# Designing a minibinder for a PepSY domain-containing protein

The target is a PepSY domain-containing protein from Burkholderiales, possibly a single domain of it. Its binding site consists mostly of β-strands and adjoining loops, with a mixture of polar, charged and nonpolar side chains.

Target sequence: MVLLLAGPLFLVPAVHAAQTAKAAITQAAPAAAKWQPDAQLTHVSTLRGQADGRAPSWLCTYYSPKAKKSAIVTVRDGGMVEVDADVRNTSVDAIGGDFVDSDQAVAAAAKAGLTFAKAAKDLGFGLVVGGQATGKPQLYWSVMVSGAKGMSGVTLNGKDAAFVKRDDIKY

The starting 83-residue minibinder: MKENYEELKEEILELIKKKYPDAEKEVKDMLKALEKKKEKKSERAVERFVHNVQQALANEYDPSEALEFAMKIRGLINLFFFK

In silico complex, binder last:
């Protein structure tokens, strides 16, 4: 009698179609390092943010001090990663240390009064170091909602999601 | 809709002259290049443009204002290219 031993079958979770910023950064990092080993993350953004802080695409800018060049690593759903190294150098300040993920950022923005549909698919998320010209750089999350007649936004401290300011813009 | 585009474009250009003069030429050039695109469905070009504008402004200025301005430009682009 032959006994078939089926070991535990670990079902690998399917890659989520939309990802948080940190999940996207994790996927971007190997491509950035292949482009330049000293690549440093300087900006993360999406225009397709969802109410849960996920997005189907993320743009991650890296700067190489050695090459004095930047590249945008685009992470899309399905694990697709593209590198575009024909870009301007727009920032050289690395996103260093820890920061909150985009799901915490959008939740903090909602707590601060930002209103958007549960099914929203076009929120703006941005993570970047600001204040370089003043010599006191800080990391910020920004969350923005577009409407037919204007925009509303919240800016948060990137490290702990503390509220910084609210902006409302009419067209 | 096209009339709203010209008004919004004028507002954006006036804001860049006042608040972000060091980036004025770059933003104008990026906007002119985007306006020459014939394809209204070039979402990657729009995403890259907004991303680059935001980072350029955040390098020199307040990052919350940089995202705010980039999202104003997104509103302009949506009125012109995608609606």

Binder helix 3 lies across target His43, Leu59, Thr61 and Ile72. Helix 4 covers target Met144 and Met151, and helix 2 reaches target loop residue Arg88.

All structures and effects of sequence changes here are inferred from computer predictions rather than measured. Each variant is made from, and compared with, the best design so far, called the template.

## Met30Leu and Gln55Ile

With Met30Leu in helix 2 and Gln55Ile in helix 3, predicted affinity is about unchanged. Binder Gln55 hydrogen-bonds to target Thr42, Thr61 and Thr90. Isoleucine cannot, though it still rests against target His43 and Thr61. Meanwhile, binder Leu30 and Asp29 gain contacts with target Arg88, which may compensate. Neither replacement is kept.

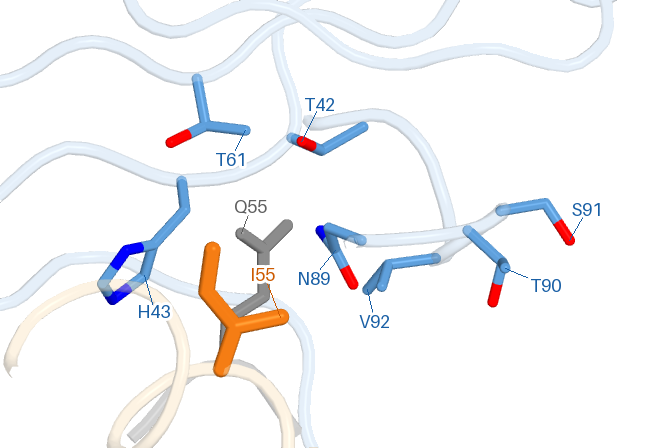
Gln55Ile near target His43, Thr61 and Thr90, with the old side chain gray, the new one orange and target residues blue. In every panel, a dashed line is a polar contact in that particular model; the text goes by what most predictions agree on, which may be fewer bonds.

## Arg74Tyr

Arg74Tyr, in helix 4, also leaves predicted affinity about level. The arginine lies against target Leu47 and hydrogen-bonds to its backbone. Tyrosine gives up that bond but touches both Leu47 and target Ser146, suggesting that the bond is dispensable. The template stays as it is.

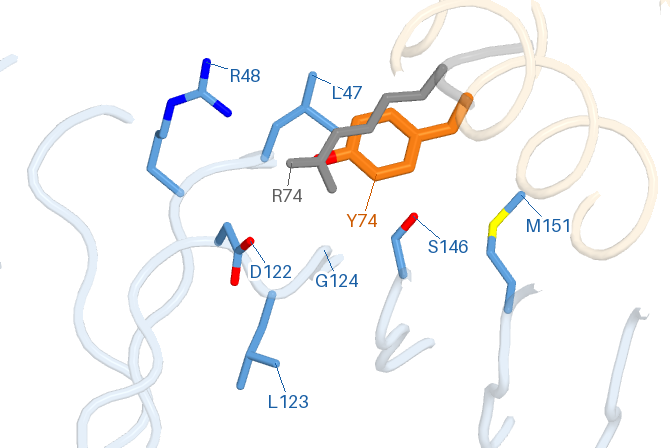
Arg74Tyr beside target Leu47 and Ser146.

## Ala58Pro and Arg74Gln

Combining Ala58Pro in helix 3 with Arg74Gln makes little difference to predicted affinity. Binder position 58 loses its contact with target Val128, while Gln74 meets target Leu47 and Met151 without the backbone hydrogen bond. Proline often distorts helices, and the binder does shift on the target, but either replacement could be responsible. Neither is retained.

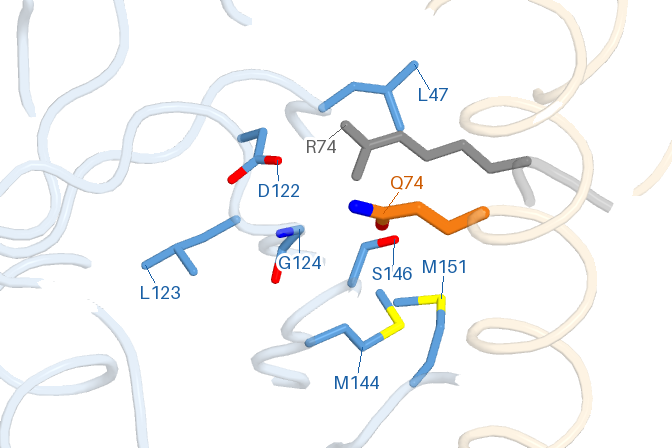
Arg74Gln with target Leu47, Met144 and Met151.

## Gln54Asn

Predicted affinity falls with Gln54Asn in helix 3. Binder Gln54 sits against target His43, and asparagine carries the same amide on a chain one carbon shorter, so reach may matter here. The variant cannot be placed reliably on the target, leaving its contacts unknown. Gln54 stays.

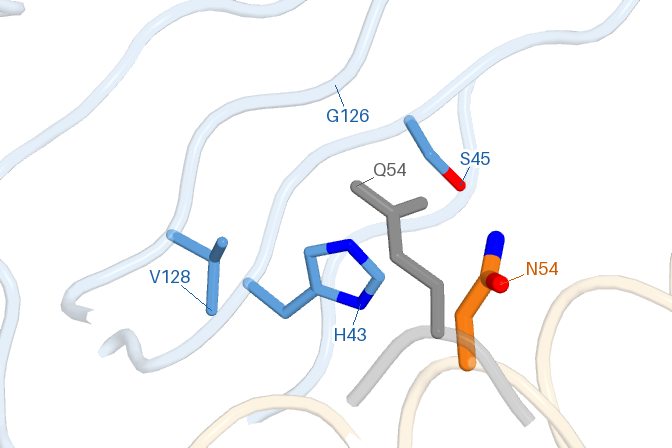
Gln54Asn near target His43, Ser45 and Val128.

## Gln55Phe and Glu65Val

The variant carrying Gln55Phe and, in helix 4, Glu65Val is expected to be a weaker binder. Its position on the target is uncertain. Binder Glu65 has no consistent target partner, whereas Gln55 sits among target threonines. Since the earlier isoleucine variant also lacks glutamine's hydrogen bonds, the bulk of phenylalanine is a plausible problem, as is valine's poor fit to helices. Both are dropped.

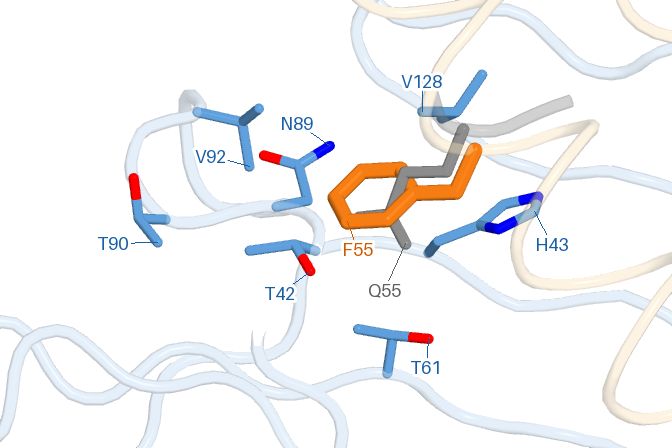
Gln55Phe among target Thr42, His43, Thr61 and Thr90.

## Arg48Glu and Tyr61Gln

With Arg48Glu in helix 3 and Tyr61Gln in the following loop, predicted affinity is lower. Binder Arg48 contacts target Ile72 and forms a salt bridge with target Asp84, while binder Tyr61 only grazes target Gly131. Glutamate could repel Asp84, but no dependable model of the complex emerges, and the two effects cannot be separated. The template is unchanged.

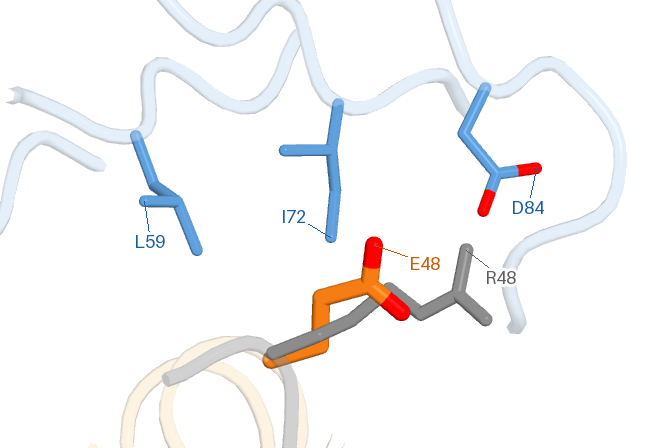
Arg48Glu with target Leu59, Ile72 and Asp84.

## Ala33Glu and Arg44Lys

Ala33Glu in helix 2 comes with Arg44Lys in helix 3, and predicted affinity rises. Binder Arg44 pairs with target Glu82 but also lies near the positive charge of target Arg76. Lysine keeps the salt bridge, nestles against Glu82 and avoids Arg76 in this model. Binder Glu33 has no consistent target contact here, though its contribution cannot be excluded. Both replacements enter the template.

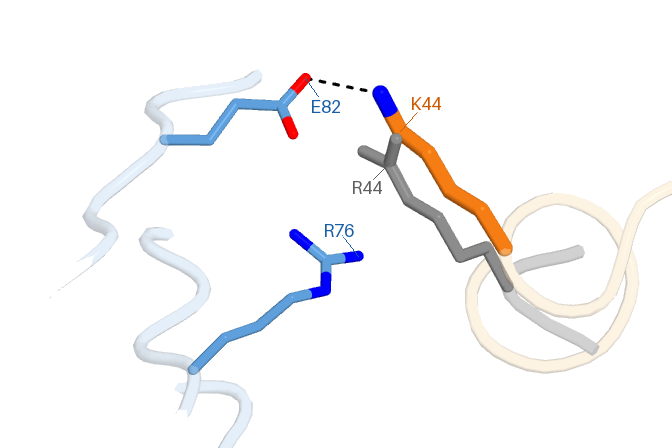
Arg44Lys beside target Arg76 and Glu82.

## Gln55Glu

On this new template, Gln55Glu gives a lower predicted affinity. The hydrogen bond from binder position 55 moves from target Thr61 to Thr90, and binder His51 and Leu67 lose contact with target Ile72 and Phe125, respectively. Glutamate has nearly the shape of glutamine, so the likely cost is partly burying a charge. Gln55 is retained.

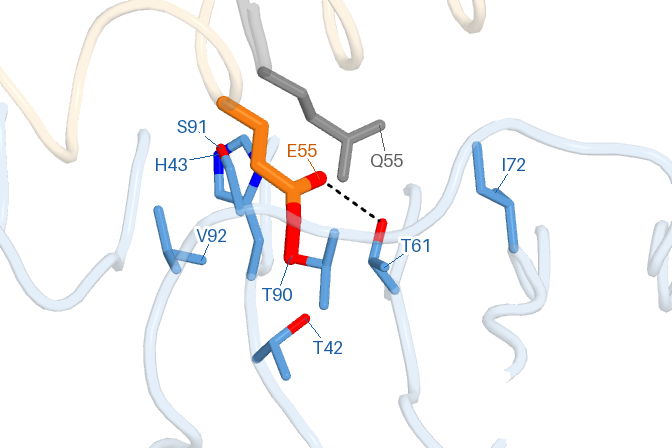
Gln55Glu near target His43, Thr61, Thr90 and Val92.

## Arg74His

The Arg74His variant is expected to be a stronger binder. Histidine stays against target Leu47 without arginine's backbone hydrogen bond. Elsewhere, binder Lys37 gains a salt bridge to target Asp84, although binder Glu26 loses one to target Arg88 and binder Lys44 approaches target Arg76. A compact ring may suit this spot, but the contacts do not clearly explain the gain. His74 is carried forward.

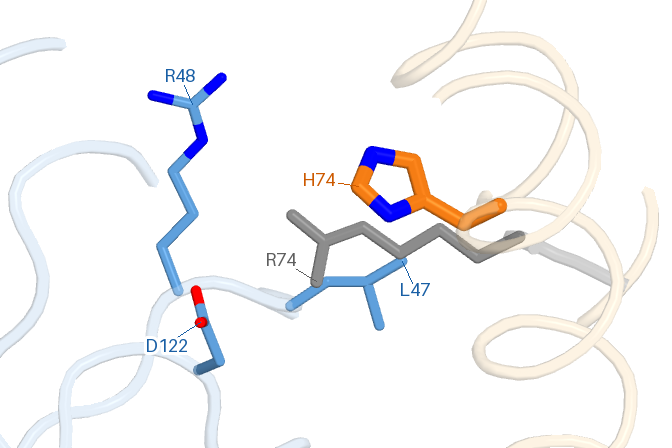
Arg74His next to target Leu47, Arg48 and Asp122.

## Lys44Leu and His74Val

When Lys44Leu and His74Val are made together, predicted affinity falls sharply. Binder Lys44 lies against target Arg76, whereas leucine scarcely reaches that polar patch. Binder position 74 leaves target Leu47 for Met144 and Met151. The whole binder shifts, and its salt bridges to target Asp84 and Lys165 disappear. New hydrophobic contacts apparently cannot offset this rearrangement, whichever replacement causes it. Both are discarded.

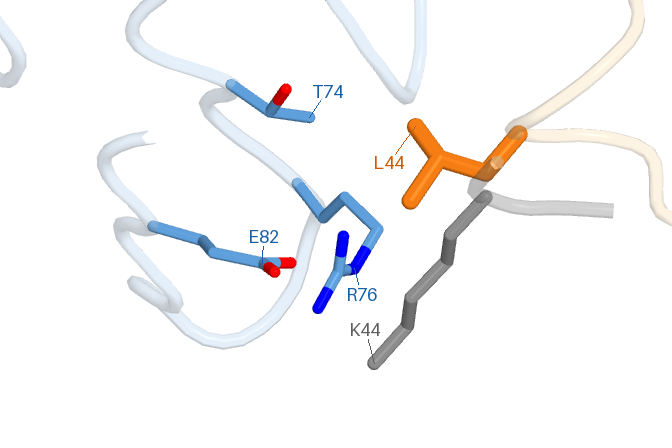
Lys44Leu with target Thr74, Arg76 and Glu82.

## Asp29Arg and Tyr61Phe

Asp29Arg in helix 2, together with Tyr61Phe, makes predicted affinity much lower. Binder Asp29 forms a salt bridge with target Arg88. Arginine puts a like charge there instead, and binder Met30 and Glu33 also lose their hold on Arg88. Either ring at binder position 61 only brushes the target, so charge reversal is the likelier cause, though it is not tested alone. The template stands.

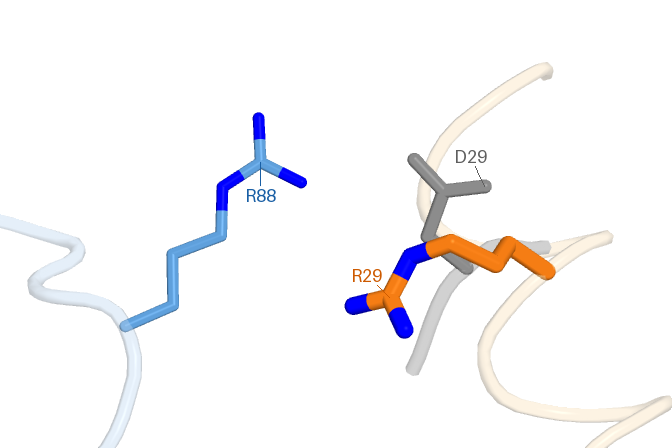
Asp29Arg beside target Arg88.

## Gln55Glu on the His74 template

With His74 present, Gln55Glu is expected to give a far weaker binder. Gln55 hydrogen-bonds to target Thr42 and Thr90, while glutamate bonds to target His43, Thr90 and the Ser91 backbone. The binder moves, and its Glu33 and Lys37 lose their salt bridges to target Arg88 and Asp84. Accommodating the charge seems to disturb distant contacts too. The replacement is not kept.

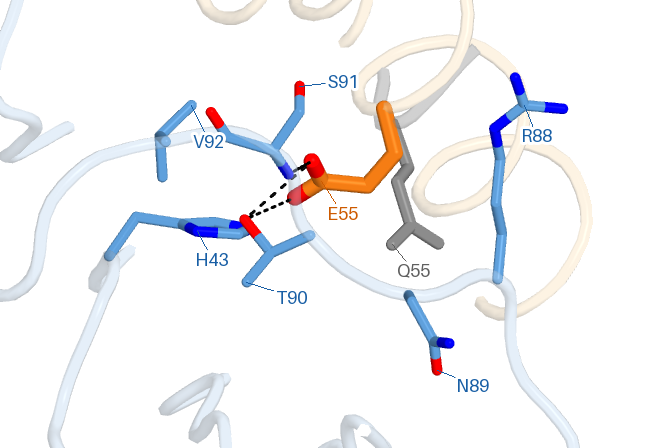
Gln55Glu near target His43, Arg88, Thr90 and Ser91, with the old binder superimposed on the new pose.

## Arg48Gln and Phe81Leu

With Arg48Gln and, in helix 4, Phe81Leu, predicted affinity is higher. Binder Gln48 gives up the salt bridge to target Asp84 but still fits against target Leu59, Ile72 and Asp84. Binder Glu26 regains its pairing with target Arg88, and binder Gln55 bonds to the backbone of target Val129. Position 48 thus appears not to need a positive charge, although the earlier glutamate variant cautions against a negative one. Binder position 81 has no lasting target contact before or after, but could act indirectly. Both replacements join the template.

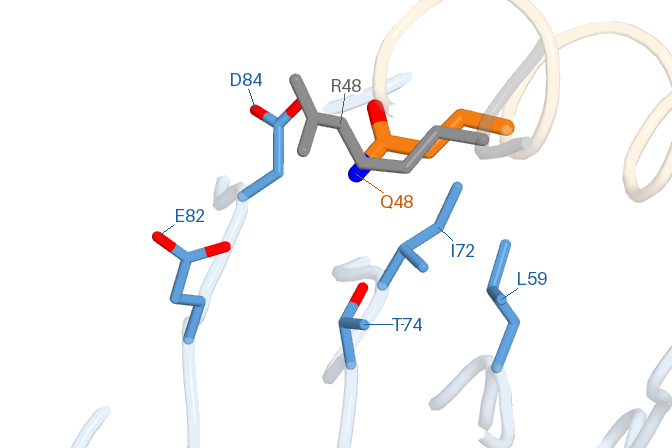
Arg48Gln with target Leu59, Ile72 and Asp84.

## Glu60Lys

Predicted affinity holds roughly steady with Glu60Lys, at the end of helix 3. Glutamate only skims target Gln132 and Ala133, and lysine likewise skims Gln132. A charge reversal probably matters little at an edge with no charged partner. The template keeps Glu60.

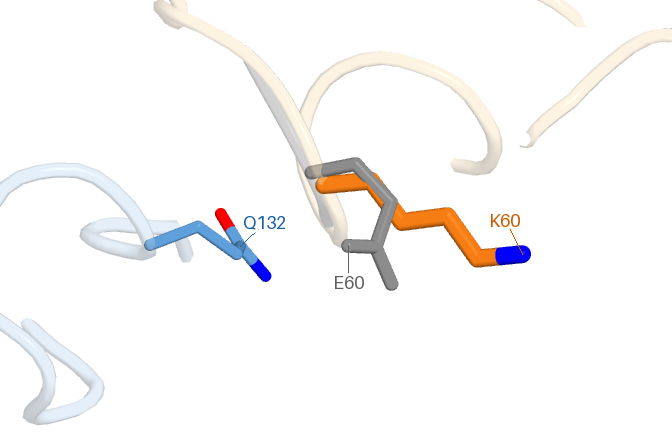
Glu60Lys near target Gln132.

## Met30Leu and His74Asn

Met30Leu paired with His74Asn leaves predicted affinity much the same. Binder position 30 trades target Arg88 for Thr90, and binder Asp29 takes over from Glu33 in pairing with Arg88. Binder Asn74 touches target Leu47 as histidine does, suggesting that another compact polar residue can serve. Neither replacement is adopted.

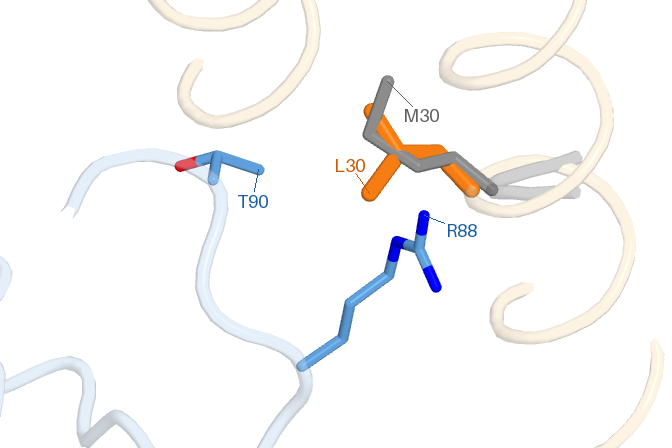
Met30Leu with target Arg88 and Thr90.

## Gln55Glu on the Gln48 and Leu81 template

In this setting, Gln55Glu makes predicted affinity fall steeply. Glutamine's hydrogen bond to the backbone of target Val129 gives way to bonds with target Thr42, His43, Thr61 and Thr90, while binder Asn52 and Asn59 lose contact with Thr90. Extra hydrogen bonds need not help: they may fail to repay the cost of stripping water from a carboxylate. Gln55 remains.

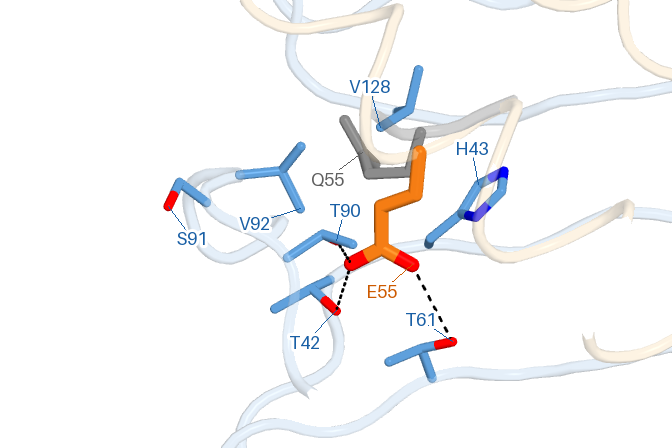
Gln55Glu among target Thr42, His43, Thr61 and Thr90.

## The resulting design

The best design is the Arg48Gln and Phe81Leu variant, which also carries Ala33Glu, Arg44Lys and Arg74His. Its predicted affinity is far higher than that of the starting design, and its interface is modelled with confidence.

Final sequence: MKENYEELKEEILELIKKKYPDAEKEVKDMLKELEKKKEKKSEKAVEQFVHNVQQALANEYDPSEALEFAMKIHGLINLFLFK

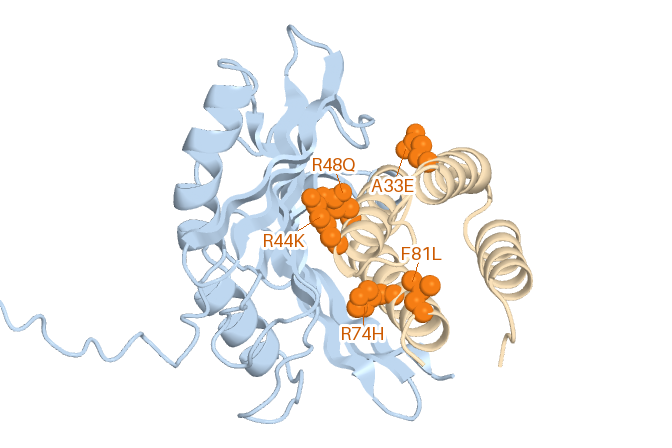
The final complex, with the target pale blue, the binder pale orange and side chains that differ from the start as orange spheres.

## What this target wants from a binder

The predictions favor neutral polar side chains in the middle of helix 3. Binder His51 hydrogen-bonds to target His43, Ser45 and Thr61, with binder Gln54 and Gln55 alongside and Gln48 against target Leu59 and Ile72. On helix 4, binder Leu67 and Met71 cover the patch around target Met144. Like His51, they are never varied, so their importance is inferred from contacts alone. At binder position 74, beside target Leu47, histidine is favored over arginine, and asparagine appears tolerated.

Around this center, the models favor complementary charges: acidic helix 2 residues facing target Arg88, and binder Lys44 facing target Glu82.

The clearest things to avoid are glutamate at binder position 55, which lowers predicted affinity on every template tried, and the shorter asparagine at 54. Paired replacements argue less firmly against arginine at 29, glutamate at 48, phenylalanine at 55, and leucine at 44 combined with valine at 74.